# Fitting a minibinder to a bacterial receiver domain

The target was a bacterial protein containing a response regulator receiver domain, a fold typical of two-component signaling.

Target sequence: MTTAQTVLIVEDEFLIRLSACETFTEAGFVVLQAESGEQAVEILSDDSQIDVVFTDIRLGGALTGWDVAEEARIKRPDVRVIYASGNAIDPTRNVSGSQFFGKPYDPEVIVDACRRPAAR

The site lay mainly along a target helix, which presented a hydrophobic patch of F14, L15 and L18 beside R17, with E22, T25 and E26 farther along. An 88-residue minibinder covered it using two helices, a loop and a strand.

Starting binder: HEKTFRLIITDDELIIYAEDGRELLRLERELFKPAVEALGVKPEDLVMTRQELRAFAKMMIRQAKQHLPKEKYEEVKKAFEKVLAEIQ

Predicted structure:
Amino acid sequence: MTTAQTVLIVEDEFLIRLSACETFTEAGFVVLQAESGEQAVEILSDDSQIDVVFTDIRLGGALTGWDVAEEARIKRPDVRVIYASGNAIDPTRNVSGSQFFGKPYDPEVIVDACRRPAAR
Amino acid sequence: HEKTFRLIITDDELIIYAEDGRELLRLERELFKPAVEALGVKPEDLVMTRQELRAFAKMMIRQAKQHLPKEKYEEVKKAFEKVLAEIQ
């Protein structure tokens, strides 16, 4: 048995966030959720264990998924980062070793990506 | 054509309708409000797929367990389990 991973899911659209949270929960993850970049950064500000950050890039508020990922790596330099995007992405904004998935995505595919070793 | 479901959340009621207009579930404020707030849902009128309704029902049950007294939790759980059985 492996230790359960903790995922922070950051998504401002309720039905999308709900589907992702349910899928990760059923897959055995401990799920934290945020509806905005600001809420995500607040969660990341403490020292709790977070193994994966799964974030939409556009989040409706002042902070983006780029900002969320950068914040996560301050205290958690090896955290896995996965972005969801509907638009073309400039790779120079993404944190090192991160992955991208296009919207609409299948949450099961994202879960599967979290179970593979991180690329180096 | 995939079946759809309508979720209506007002200040006082949470209601789910089947596509044909049949009422699948109705909850009063004290039963749904703590769970809805925990999920970050605001008053809404949404159309959902079957899978979205299934996810909503399961997450509502989980949040009700965490945020309601046992008696009220069981009432919410029973209501959503009936919906889950009907739409499976």

All complexes here were modeled, so every binding outcome is a prediction rather than a measurement. Each round made substitutions in the template, the best design so far, and was compared with it.

## The strand and the rim of the site

Round 1 made L46I in the binder's strand, where leucine packed against the target's L15. Predicted affinity was essentially unchanged, and the template stayed. Isoleucine reached the target's F14 as well as L15, but the extra contact brought no evident benefit.

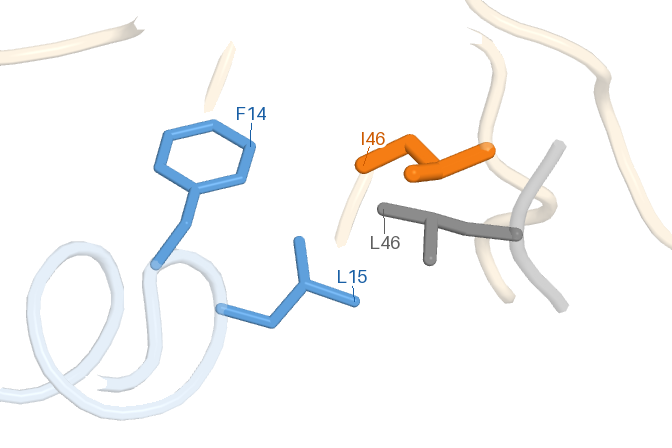
L46I beside the target's F14 and L15, with the old side chain in gray, the new one in orange and target residues in blue. These views use one predicted model apiece and draw its polar contacts as dashes; the description keeps to bonds found in a majority of the models.

Round 2 paired L39K in helix 1 with K58R in helix 2. L39 had made a backbone hydrogen bond to the target's R17, and K58 a salt bridge with its E22. The variant ranked worse and could not be placed reliably. Lysine near R17 may have been unfavorable, but the two substitutions were not separated.

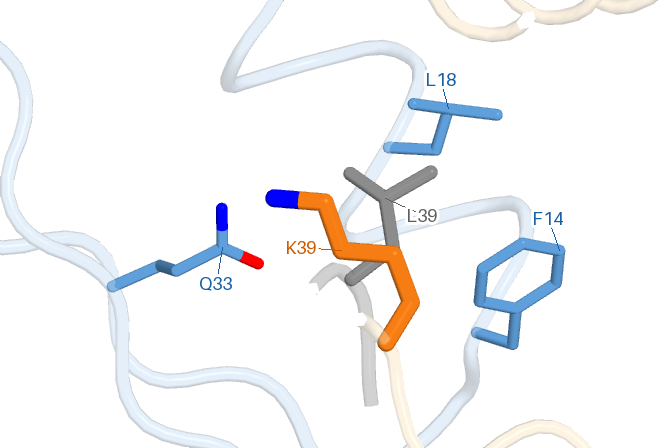
L39K with the target's F14, L18 and Q33.

Round 3 combined G40Y, at a loop glycine that grazed the target's R17 and E35, with R54E, at a helix 2 position without lasting target contact. The ranking barely moved, so neither was kept. Y40 made a backbone hydrogen bond to R17 and lay against the target's Q33, E35 and Q39, while E54 stayed unengaged. Covering more of this polar rim apparently offered little.

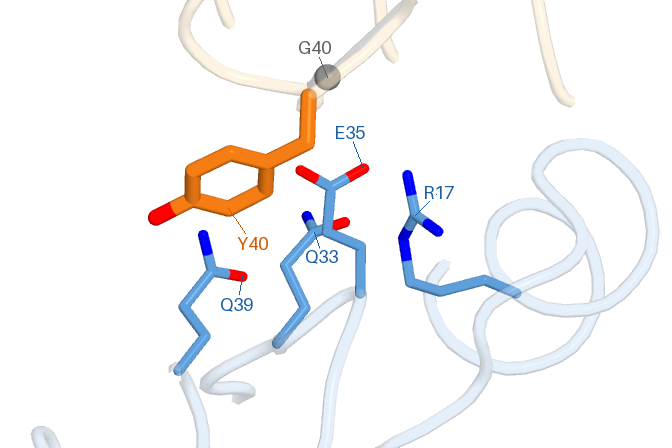
G40Y with the target's R17, Q33, E35 and Q39.

## Helix 2 against the target helix

In round 4, K58E alone replaced the lysine that paired with the target's E22. This was expected to reduce affinity, and the binding pose became uncertain. The likely reason was electrostatic: an attraction gave way to a negative charge facing an acidic stretch.

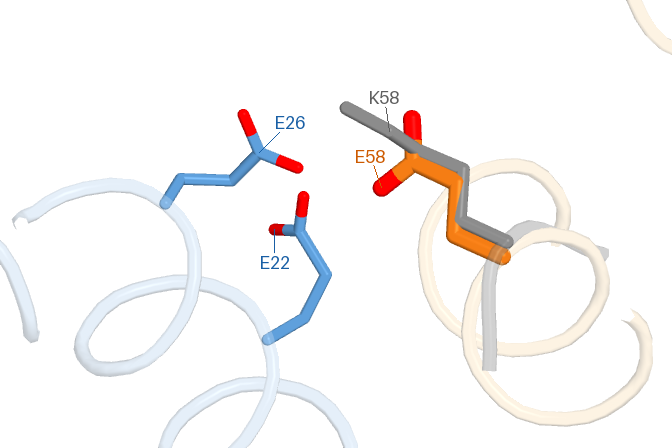
K58E, laid onto the template's pose, with the target's E22 and E26.

Round 5 introduced A55G and M59L, at two residues that both rested on the target's L18 and E22. Predicted affinity was far lower, with no dependable pose. Glycine removes a methyl group and tends to loosen helices, while branched leucine adapts less readily than methionine. Either could have spoiled the fit.

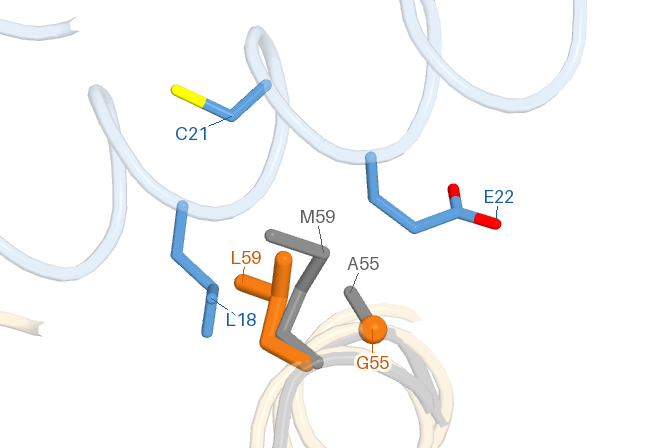
M59L and A55G, laid onto the template's pose, with the target's L18, C21 and E22.

Round 6 tested A55R alone, again replacing the alanine against the target's L18 and E22. By the model, this variant was less likely to bind, and its placement was unresolved. Although arginine could in principle pair with E22, it probably needed more room than the packed helices allowed.

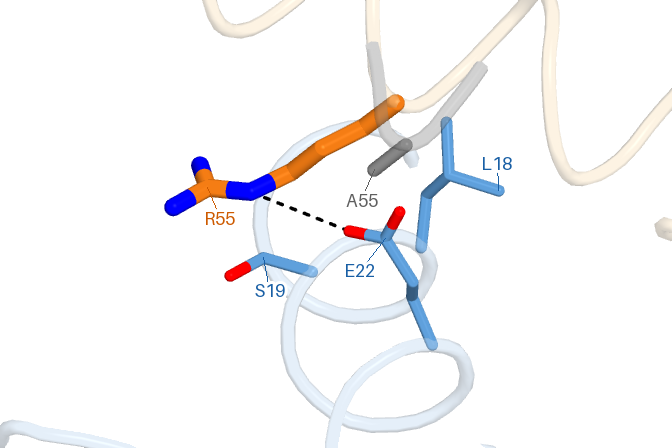
A55R with the target's L18, S19 and E22.

Round 7 joined V41I in the loop to F56L in helix 2. V41 had touched the target's F14, and F56 both F14 and L18. The design ranked about level with the template and was set aside. I41 held F14, while L56 kept only L18, suggesting that an aromatic ring at 56 was dispensable in this pairing.

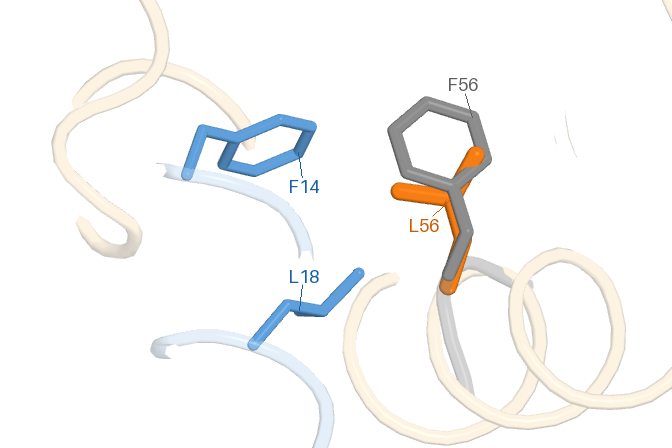
F56L with the target's F14 and L18.

## Behind the interface

Round 8 made P69S at a loop position with no persistent target contact. Predicted affinity held steady, and the template was unchanged. Serine also stayed clear of the target, so the proline's rigidity seemed to matter little.

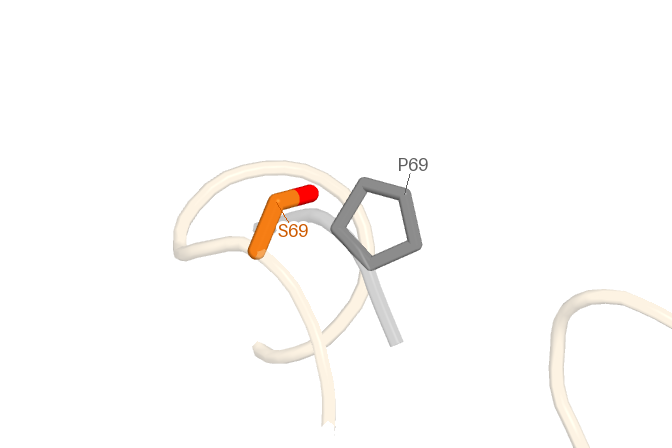
P69S, with no target residue near enough to show.

Round 9 made L31I in helix 1, where leucine likewise had no steady contact with the target. The substitution was expected to enhance affinity, and this design became the template. I31 made no steady contact either. A shift in the binder's internal packing is possible, but the contacts did not explain the gain.

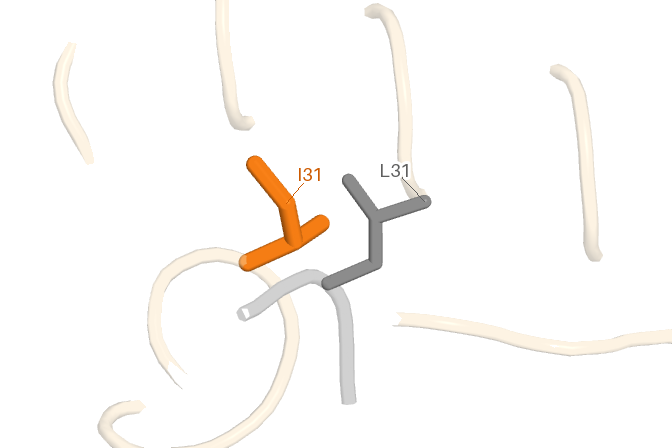
L31I, with no target residue near enough to show.

## Around the hydrophobic patch

Round 10 revisited L46I, together with Q63H in helix 2. L46 now touched the target's F14 and L15, while Q63 had no regular partner on the target. The pair ranked worse. I46 preserved both contacts, and H63 gained none. Round 1 casts some suspicion on Q63H, although the template had since changed.

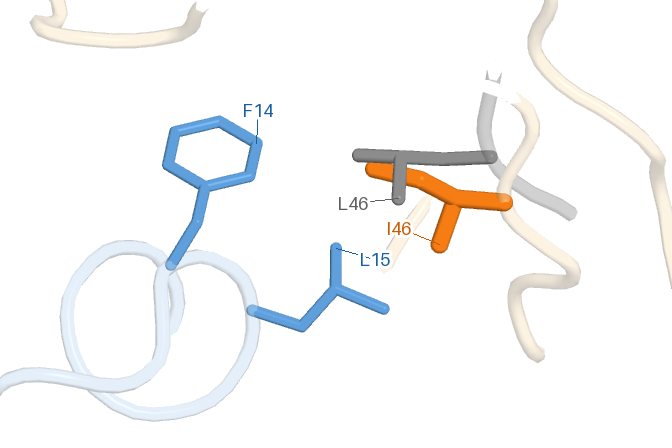
L46I in the updated template, with the target's F14 and L15.

Round 11 made M48F at the strand methionine lying against the target's L15. Predicted affinity was lower. F48 still touched L15, but the binder's L46 no longer did. The rigid ring may have disturbed packing that flexible methionine accommodated.

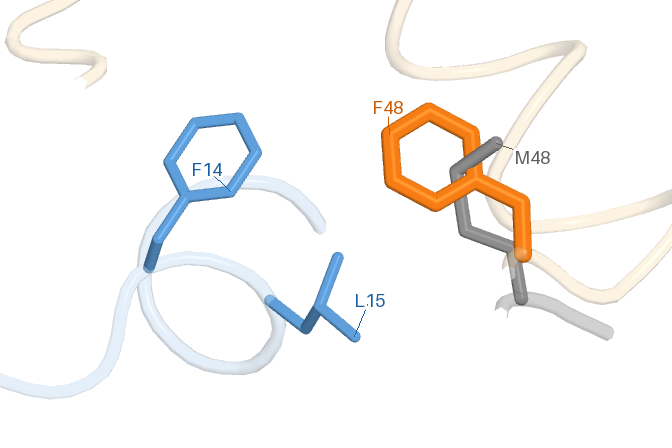
M48F with the target's F14 and L15.

Round 12 brought E52Q and H67G, both in helix 2. E52 had packed against the target's L15, whereas H67 had no stable target contact. The variant was about as likely to bind, by the model, and was not adopted. Q52 retained L15 and G67 remained unengaged, suggesting that shape mattered more than negative charge at 52.

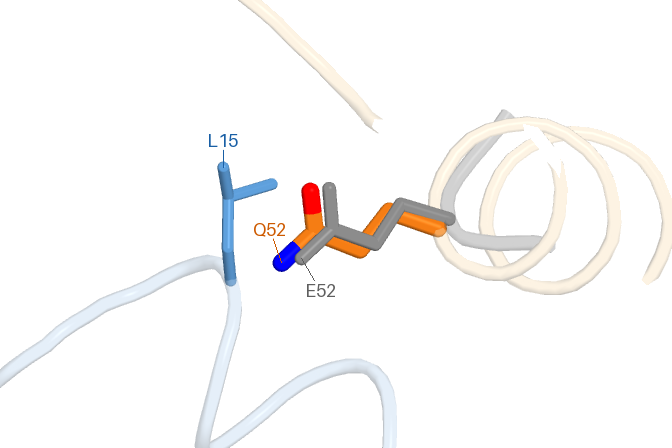
E52Q with the target's L15.

Round 13 combined L39E with F56I. In this template, L39 only brushed the target's F14, R17 and Q33, while F56 sat on F14 and L18. The result ranked far worse. E39 hydrogen-bonded to Q33 and I56 touched F14, L15 and L18, but the binder's R62 lost the target's T25. Charge beside the patch or a β-branched residue in helix 2 could have been responsible.

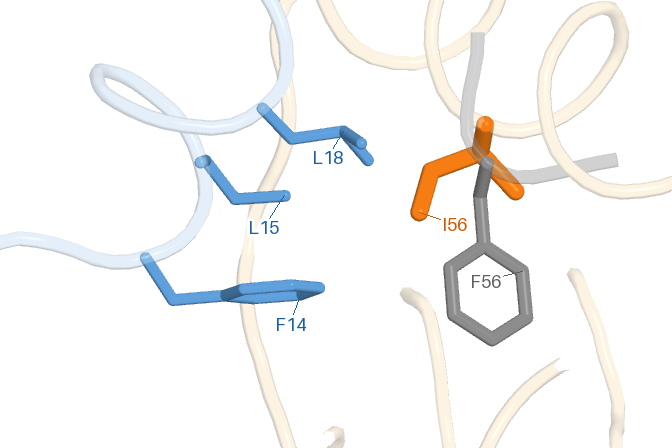
F56I with the target's F14, L15 and L18.

## The loop and its neighboring helices

Round 14 made K42P, replacing a loop lysine that formed a salt bridge with the target's E35, and F80M, at a helix 3 residue not engaging the target. Predicted affinity was higher, and both entered the template. P42 packed on the target's F14, and M80 stayed off the interface. Meanwhile, the binder's L46 lost L15 and its F56 lost F14. Proline may have stiffened the loop against the patch, though F80M could also have contributed.

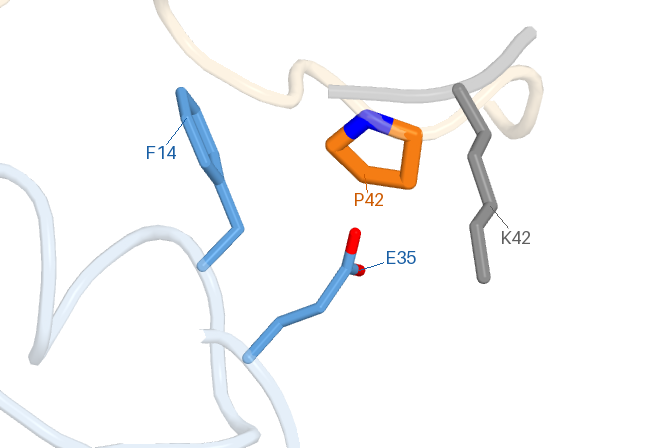
K42P with the target's F14 and E35.

Round 15 paired A38I in helix 1 with E52R. A38 had made a backbone hydrogen bond to the target's Q33, and E52 lay on its L15. The pair was expected to reduce affinity sharply, and no convincing pose emerged. Both side chains grew, so crowding at either position is plausible.

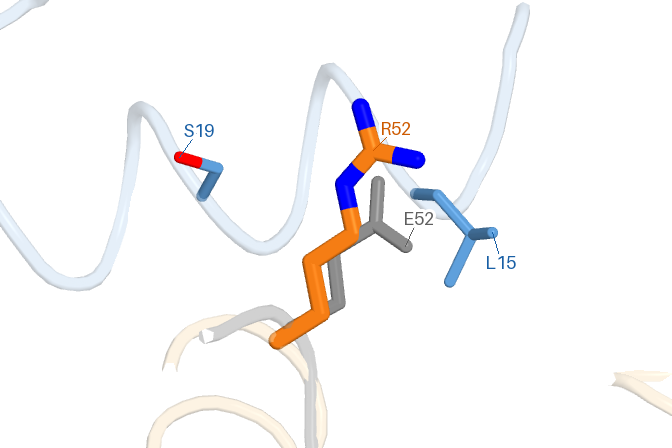
E52R with the target's L15 and S19.

Round 16 made K33A and V36A in the binder's helix 1, where neither residue steadily touched the target. This design ranked better and became the template. The alanines made no steady contact themselves, but the binder's L39 gained a backbone hydrogen bond to the target's Q33. Alanine favors helices, so the pair may have helped settle this helix against the rim.

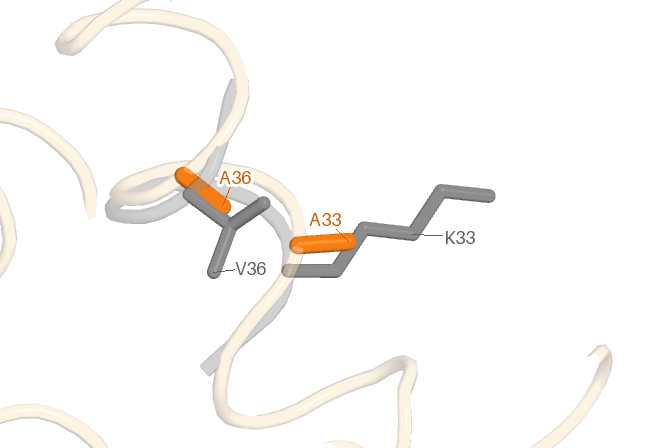
K33A and V36A, with no target residue near enough to show.

Round 17 introduced E52F and M59W. E52 had contacted the target's L15, and M59 its L18, C21 and E22. By the model, the variant was far less likely to bind and had no reliable placement. Large rings probably overfilled one or both positions.

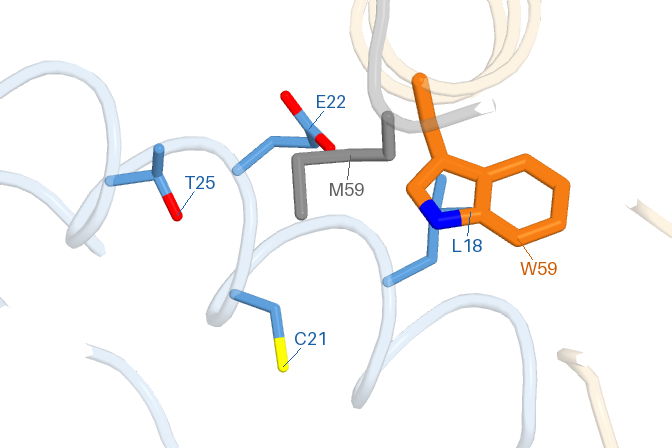
M59W with the target's L18, C21, E22 and T25.

## What this target wants

The best design came from round 16 and carried L31I, K33A, V36A, K42P and F80M. It ranked far better than the start, with a confidently predicted interface.

Final binder: HEKTFRLIITDDELIIYAEDGRELLRLEREIFAPAAEALGVPPEDLVMTRQELRAFAKMMIRQAKQHLPKEKYEEVKKAMEKVLAEIQ

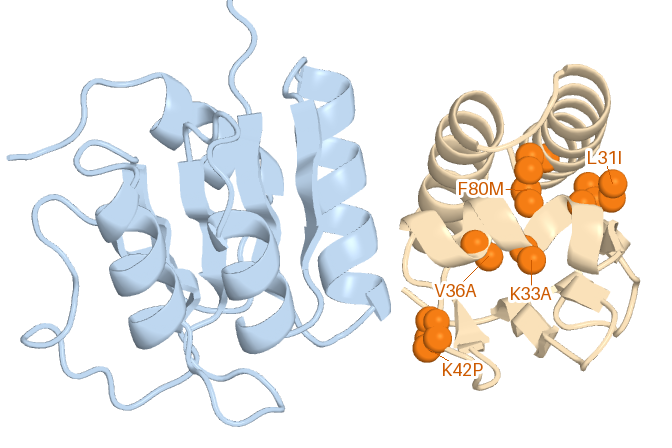
The final complex, with the target in pale blue, the binder in pale orange and side chains that differ from the start as orange spheres.

The predictions favored a close hydrophobic fit over the target's patch. The binder's L39, V41, P42 and L46 gathered around F14, its M48 and E52 covered L15, and its L39, A55, F56 and M59 met L18. They favored flexible methionine at 48 and 59, small alanine at 55, and glutamate or glutamine at 52.

At the margins, they favored keeping the binder's K58 opposite the target's E22, with R62 resting on T25. The backbone of binder residues 38 to 40 bonded to the target's Q33 and R17. Behind these contacts, isoleucine at 31 and the alanine pair in helix 1 improved the ranking.

The substitutions to avoid, by the model, were negative charge at 58 and extra bulk at 48 or 55. Charge at 39, glycine at 55 and large side chains at 38, 52 or 59 also appeared only in poorer designs, though always alongside another substitution.